User: A tyrosine sits near a proline and several aspartates at this site on a carbon-nitrogen hydrolase from Pseudomonadota. How does my minibinder meet that surface?

The target is: MKIGIAQITGAPAGRGGIADWVRAAMDALPDADMIMLPELALCGYDDPDRIQRMALAQGDATLQALAELAREKQQALVFGYAERGAEGLYNALRLIDRHGRVLANYRKTHLWSGYETALFRPGNRLVNVVLEGLNFGLLICYDLDFPEAARALAANGMDCLLCISATSAGYDVVPRHTVPARAYENGCYVVFANRGDTGGAFPCVGQSRLAGPDGAIVATAPSGGAAFITADISLETLSAWRLNHPYIADRRADLY

The starting binder is: SVKNLTPAQRAKYDELEARLKELYVQMKAVREAPGGDLEKLIKLLREYLAVNKQVAEILANAPP

Backbone model:
Amino acid sequence: MKIGIAQITGAPAGRGGIADWVRAAMDALPDADMIMLPELALCGYDDPDRIQRMALAQGDATLQALAELAREKQQALVFGYAERGAEGLYNALRLIDRHGRVLANYRKTHLWSGYETALFRPGNRLVNVVLEGLNFGLLICYDLDFPEAARALAANGMDCLLCISATSAGYDVVPRHTVPARAYENGCYVVFANRGDTGGAFPCVGQSRLAGPDGAIVATAPSGGAAFITADISLETLSAWRLNHPYIADRRADLY
Amino acid sequence: SVKNLTPAQRAKYDELEARLKELYVQMKAVREAPGGDLEKLIKLLREYLAVNKQVAEILANAPP
Repeated sequence: MKIGIAQITGAPAGRGGIADWVRAAMDALPDADMIMLPELALCGYDDPDRIQRMALAQGDATLQALAELAREKQQALVFGYAERGAEGLYNALRLIDRHGRVLANYRKTHLWSGYETALFRPGNRLVNVVLEGLNFGLLICYDLDFPEAARALAANGMDCLLCISATSAGYDVVPRHTVPARAYENGCYVVFANRGDTGGAFPCVGQSRLAGPDGAIVATAPSGGAAFITADISLETLSAWRLNHPYIADRRADLY
Repeated sequence: SVKNLTPAQRAKYDELEARLKELYVQMKAVREAPGGDLEKLIKLLREYLAVNKQVAEILANAPP
């Protein structure tokens, strides 16, 4: 399976422009089986008034248009958006398969600092989802800083962690160390799709990347600016690694 | 890295972190207040990001 990462900058001008904006990202990655857009891709991270205005409820015509776009292009979509729920806003990730079926919706469970805790409600569950024979775990940004979250997903059979992010400039530790550590310690792929914003109120570190189950970085984007990268994940390669490195099976779950 | 900051960078970093803590307390109070005040909350969130940007700039310029 070929994963495409859209390290984007900015956001669509308004709700009416979202589908065309996502299509442009998909057109930049025509050979990818799955397109990943980062945290809050559909509204941007650094404008709380815009986040409120651009929020989408379940069943919104915009979300339906994105599902049709995934079907038309024959590419799975993973994207961050502000979800309007009954209790308030959620920082959410949606996964749509290449047939236009919504397979998962994940609400960020670990809200970052005062900014996100003031703006969003937390989600209450972690999500595994099977797509094309692979078990994907879903996390958003700050969720990755908690090894317990990735480990819980790994204990439920995760083959590949999909992490969408808006990791701030100055936190290079996350793409450089946390990402490969989560891959190695869980014997899985980790895909880190980060924003590339270099200006505005919330500049991001960029450095979107994929780490293999051995902790090696197999693809990486620049430290800033828009970039489009691809990398392959393989269940056969993963299975071969796990035969000699059965970390999850060797756990002493009776101790923790 | 925070441990690699110069004395001047460290002093500024500590000042900005204290301001973020103060803003967090204010934002929590506004969010929890009866009736809510979305306009005031948005103003505080923008100030929080502006202060956080200065923290991020210090960290990005830290010696390796």

Model: Mostly through its second helix, where Leu45, Tyr48 and Leu49 surround target Tyr115, and Arg46 pairs with target Asp47. Its first helix rests against target Gly114 and Ala118. All structures and binding effects here are computed, and would take experiments to confirm.

User: What happens with binder Ala60 to Gly?

Model: The prediction is essentially unchanged, so the starting design remains the running best. Alanine, near the end of the second helix, only grazes target Gly170, and glycine keeps no lasting contact. There is apparently little to lose.

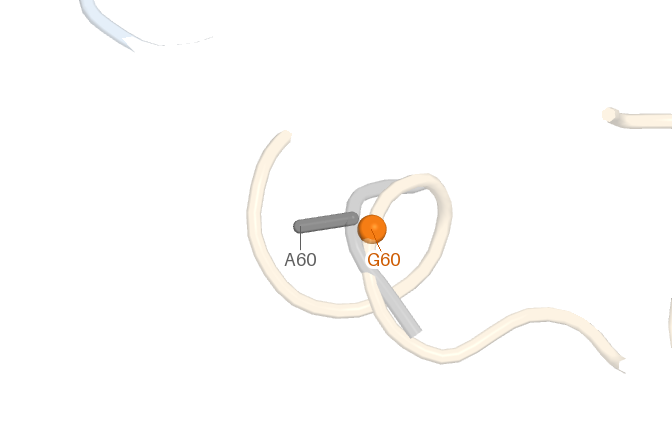
Binder Ala60 (old, gray) to Gly (new, orange), with the old binder laid onto the new pose and no target residue, otherwise blue, near enough to draw. Here and below, any dashes link polar atoms that lie close in one sampled model; the description keeps to bonds found in a majority of the models.

User: And binder Leu49 to Val?

Model: Predicted affinity rises sharply, and this mutant becomes the running best. Leucine lies against target Asp46, Tyr115, Ala201 and Phe202, whereas valine settles on Pro48 and Tyr115. Binder Arg46 switches its salt bridge from target Asp47 to Asp49, and binder Asn52 gains a hydrogen bond to the target's Ala201 backbone. The shorter side chain may let the whole helix seat better.

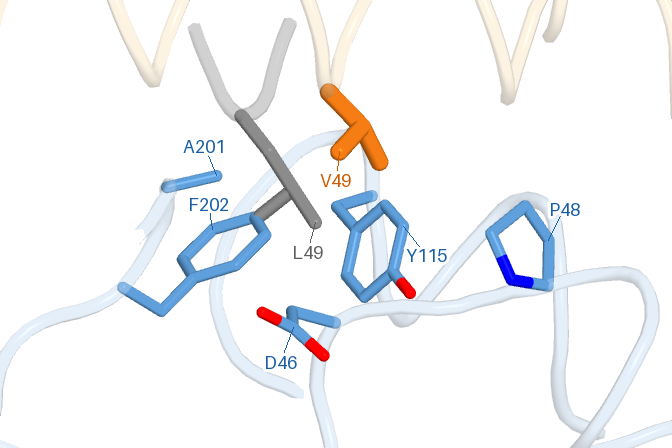
Binder Leu49 to Val, with target Asp46, Pro48, Tyr115, Ala201 and Phe202.

User: What about binder Ile42 to Leu, earlier on that helix?

Model: It comes out ahead in the prediction and joins Val49 in the running best. Isoleucine touches target Gln52, and leucine reaches Pro48 as well. Moving the branch farther from the backbone probably helps cover the nonpolar proline ring.

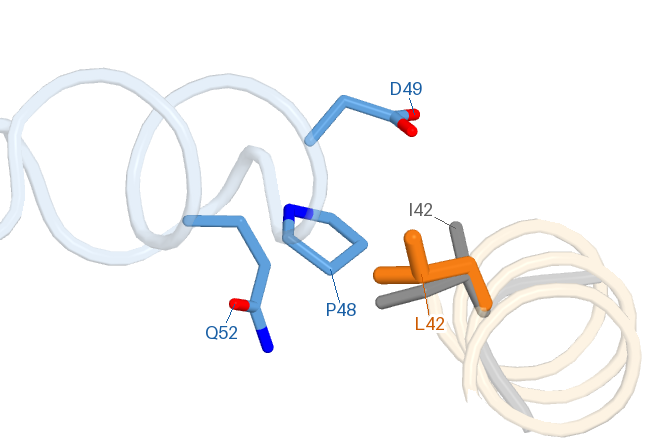
Binder Ile42 to Leu, with target Pro48, Asp49 and Gln52.

User: Suppose the binder takes Arg46 to Lys and Lys53 to Ser together.

Model: The pair is disfavored by the calculation and is dropped. Lysine keeps arginine's salt bridge to target Asp49 and adds contact with Pro48, while serine still touches target Ala201. These contacts don't explain the loss, and neither substitution can be blamed alone.

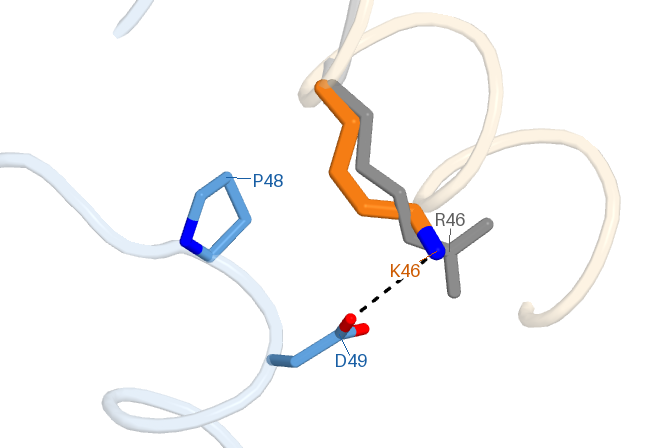
Binder Arg46 to Lys, with target Pro48 and Asp49.

User: How does binder Tyr48 to Arg fare?

Model: It brings a large predicted loss, and tyrosine stays. The aromatic ring leans on target Tyr115, but the mutant cannot be placed reliably, so its contacts are unknown. A long, charged side chain may be hard to accommodate beside that nonpolar patch.

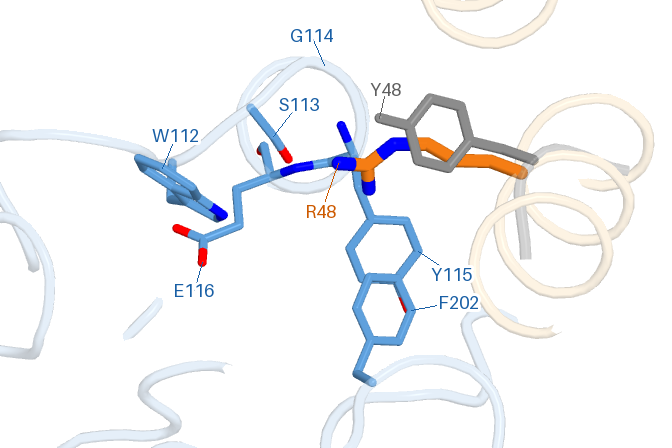
Binder Tyr48 to Arg, laid onto the earlier pose, with target Trp112, Ser113, Gly114, Tyr115, Glu116 and Phe202.

User: What of binder Leu38 to Gln with Ala56 to Ile?

Model: That mutant scores below the running best and is set aside. Early in the second helix, leucine rests on target Gln52, which glutamine only brushes. Farther along, isoleucine keeps alanine's contact with target Pro203, but binder Asn52 leaves target Phe202. Binder Arg31 also loses a hydrogen bond to the target's Thr117 backbone. Either substitution could be responsible.

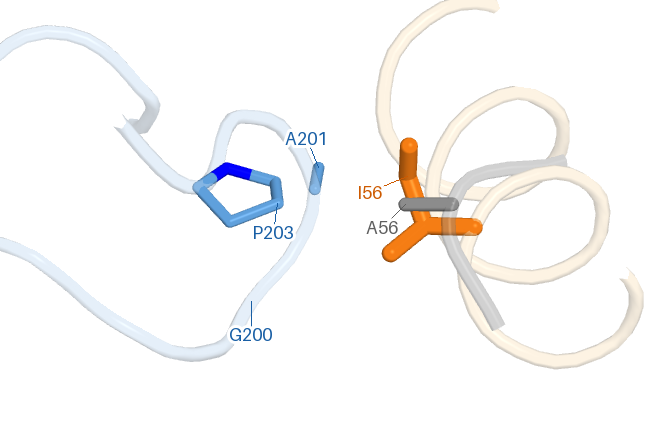
Binder Ala56 to Ile, with target Gly200, Ala201 and Pro203.

User: And binder Leu42 to Phe with Val49 to Ser?

Model: Predicted affinity falls, so leucine and valine remain. Phenylalanine adds target Asp49 and Leu119 to leucine's contacts, while serine trades valine's hold on target Pro48 and Tyr115 for a hydrogen bond to the Asp46 backbone. That bond may not repay the lost nonpolar contact, or the larger ring may crowd the interface.

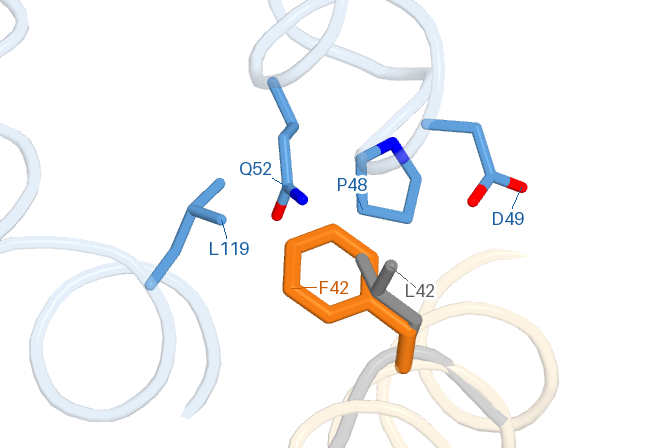
Binder Leu42 to Phe, with target Pro48, Asp49, Gln52 and Leu119.

User: What does binder Tyr48 to Ala do?

Model: It scores about level with the running best and is not carried forward. Alanine gives up the contact with target Tyr115, but binder Tyr24 now touches that residue, and binder Leu41 and Leu45 reach target Ala118. These may compensate. Arginine's trouble here thus seems to lie in what it adds, since the tyrosine can be spared.

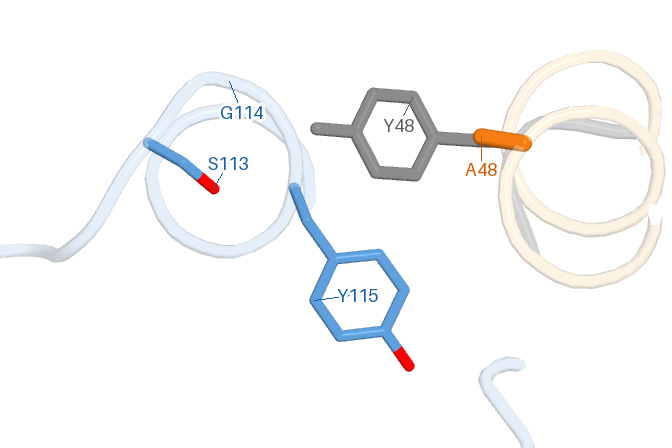
Binder Tyr48 to Ala, with target Ser113, Gly114 and Tyr115.

User: How about binder Ala56 to Leu?

Model: It comes out behind in the prediction, and alanine is kept. Leucine touches target Ala201 as well as Pro203, yet binder Asn52 again loses target Phe202, as in the mutant with isoleucine here. Extra bulk may prop this stretch of helix away from the target's loop.

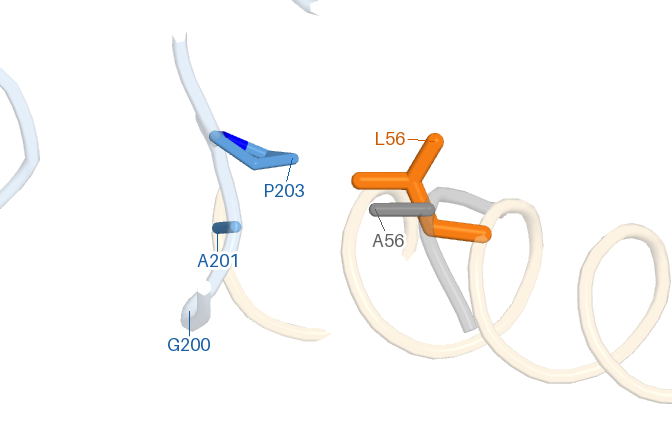
Binder Ala56 to Leu, with target Gly200, Ala201 and Pro203.

User: And binder Leu45 to Gly?

Model: The calculation strongly disfavors it, so leucine stays. That side chain sits centrally against target Pro48 and Tyr115, both of which glycine scarcely reaches. Removing it probably leaves a gap in the nonpolar contact, and glycine may also loosen the helix.

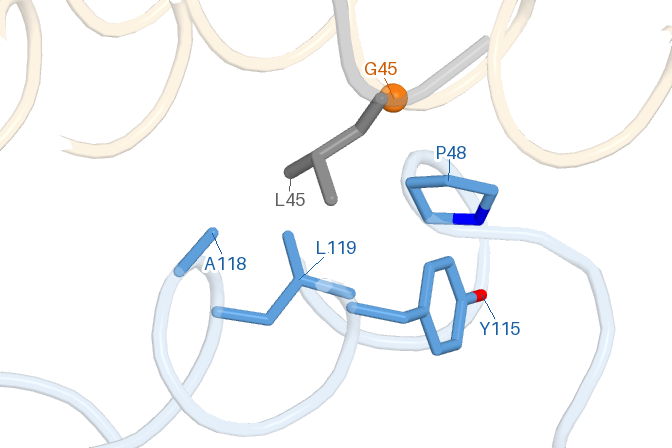
Binder Leu45 to Gly, with target Pro48, Tyr115, Ala118 and Leu119.

User: What if binder Arg46 to Glu comes with Val49 to Lys?

Model: Predicted affinity falls steeply, and neither is kept. The model finds no dependable placement for this mutant, so any explanation is tentative. Glutamate would replace the salt bridge to target Asp49 with repulsion, and lysine would put a charge where valine covers target Pro48 and Tyr115.

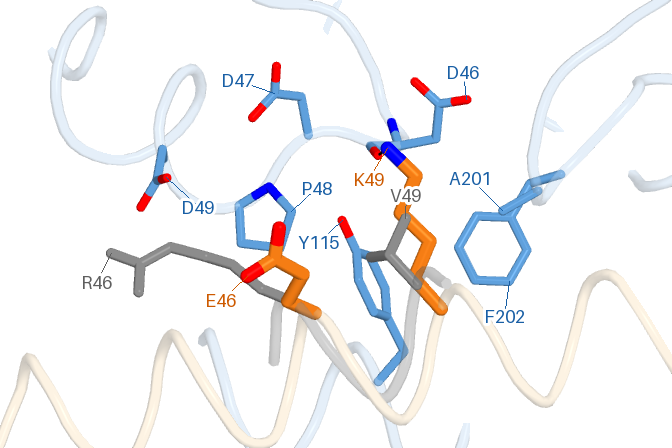
Binder Val49 to Lys and Arg46 to Glu, with target Asp46, Asp47, Pro48, Asp49, Tyr115, Ala201 and Phe202.

User: And binder Leu45 to Ile with Arg46 to Gln?

Model: This pair scores far below the running best and is discarded. Isoleucine keeps target Pro48 and Tyr115 and adds Ala118 and Leu119, but binder Leu42 slips off Pro48. Glutamine offers target Asp49 a hydrogen bond in place of the salt bridge. The lost charge, the altered branching or both may matter.

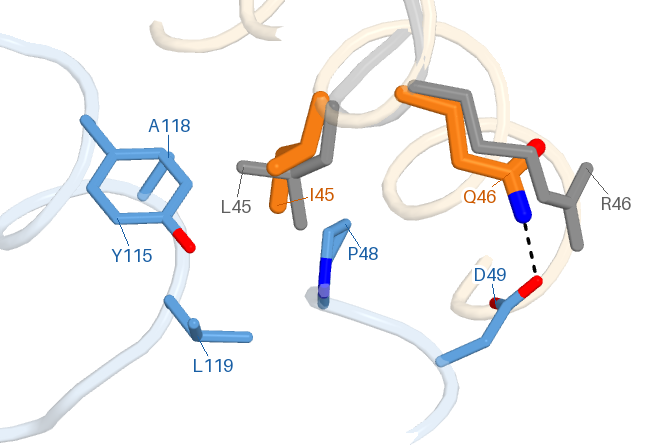
Binder Leu45 to Ile and Arg46 to Gln, with target Pro48, Asp49, Tyr115, Ala118 and Leu119.

User: What comes of binder Lys53 to Arg?

Model: Predicted affinity holds about steady, and the running best stands. Lysine lies against target Ala201, and arginine extends to Gly200 too. The charge is the same, and the added loop contact seems to count for little.

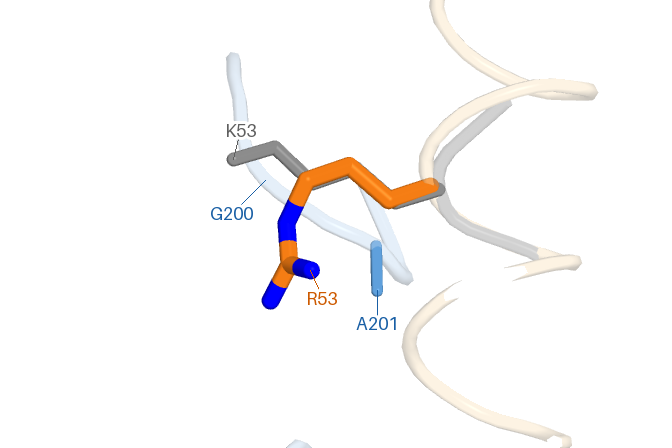
Binder Lys53 to Arg, with target Gly200 and Ala201.

User: And binder Tyr24 to Glu together with Lys53 to Arg?

Model: That gives a predicted gain, and both enter the running best. On the first helix, glutamate touches target Gly114 just as tyrosine does, while arginine again spans target Gly200 and Ala201. Binder Leu41 gains target Ala118, and binder Leu45 gains target Leu119. Since arginine alone changes little, glutamate appears to make the difference, at least in its company, though glutamate's own contact doesn't show why.

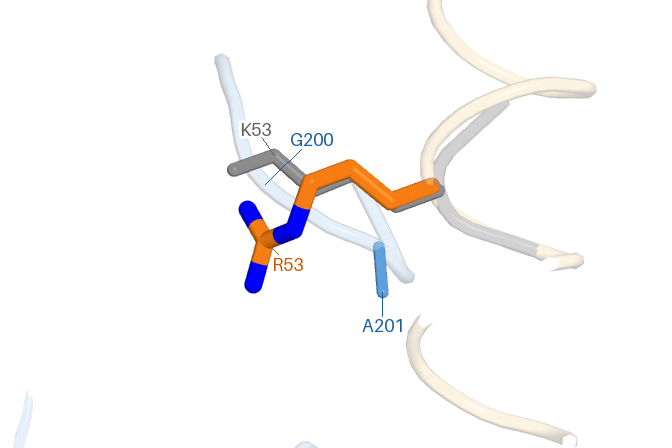
Binder Lys53 to Arg, with target Gly200 and Ala201.

User: What about binder Arg31 to Ala, also on the first helix?

Model: The calculation shows no clear preference, so arginine remains. It rests on target Ala118 and hydrogen bonds to the backbone there and at Phe120, whereas alanine merely skims Ala118. Arginine also sits near target Arg121, so relief from that repulsion may offset the lost bonds.

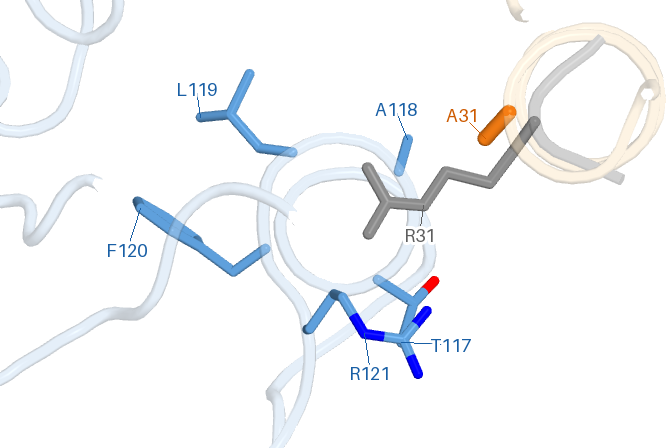
Binder Arg31 to Ala, with target Thr117, Ala118, Leu119, Phe120 and Arg121.

User: Which design ranks highest overall?

Model: The one combining Leu49 to Val, Ile42 to Leu, Tyr24 to Glu and Lys53 to Arg. It scores far above the start, with a confidently predicted interface.

Its sequence is: SVKNLTPAQRAKYDELEARLKELEVQMKAVREAPGGDLEKLLKLLREYVAVNRQVAEILANAPP

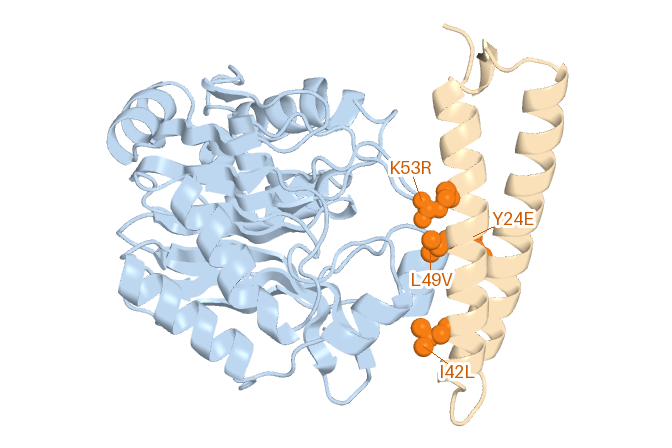
The whole final complex, with the target pale blue, the binder pale orange and the side chains that differ from the start as orange spheres.

User: So what does this target want from a binder?

Model: The predictions favor a helix that covers target Pro48 and Tyr115 with well-fitted nonpolar side chains: leucine at binder positions 42 and 45, and the smaller valine at 49. They also lean toward binder Arg46 opposite target Asp49, although it is only ever replaced alongside another substitution. Binder position 56 does best small, and Glu24 is favored in the presence of Arg53. Binder Arg31 and Tyr48 can each give way to alanine at little predicted cost.

The calculation disfavors glycine at binder position 45, arginine at 48 and bulk at 56. Less certainly, since the evidence comes from paired substitutions, it argues against a polar or charged residue at 49 and against giving up the positive charge at 46.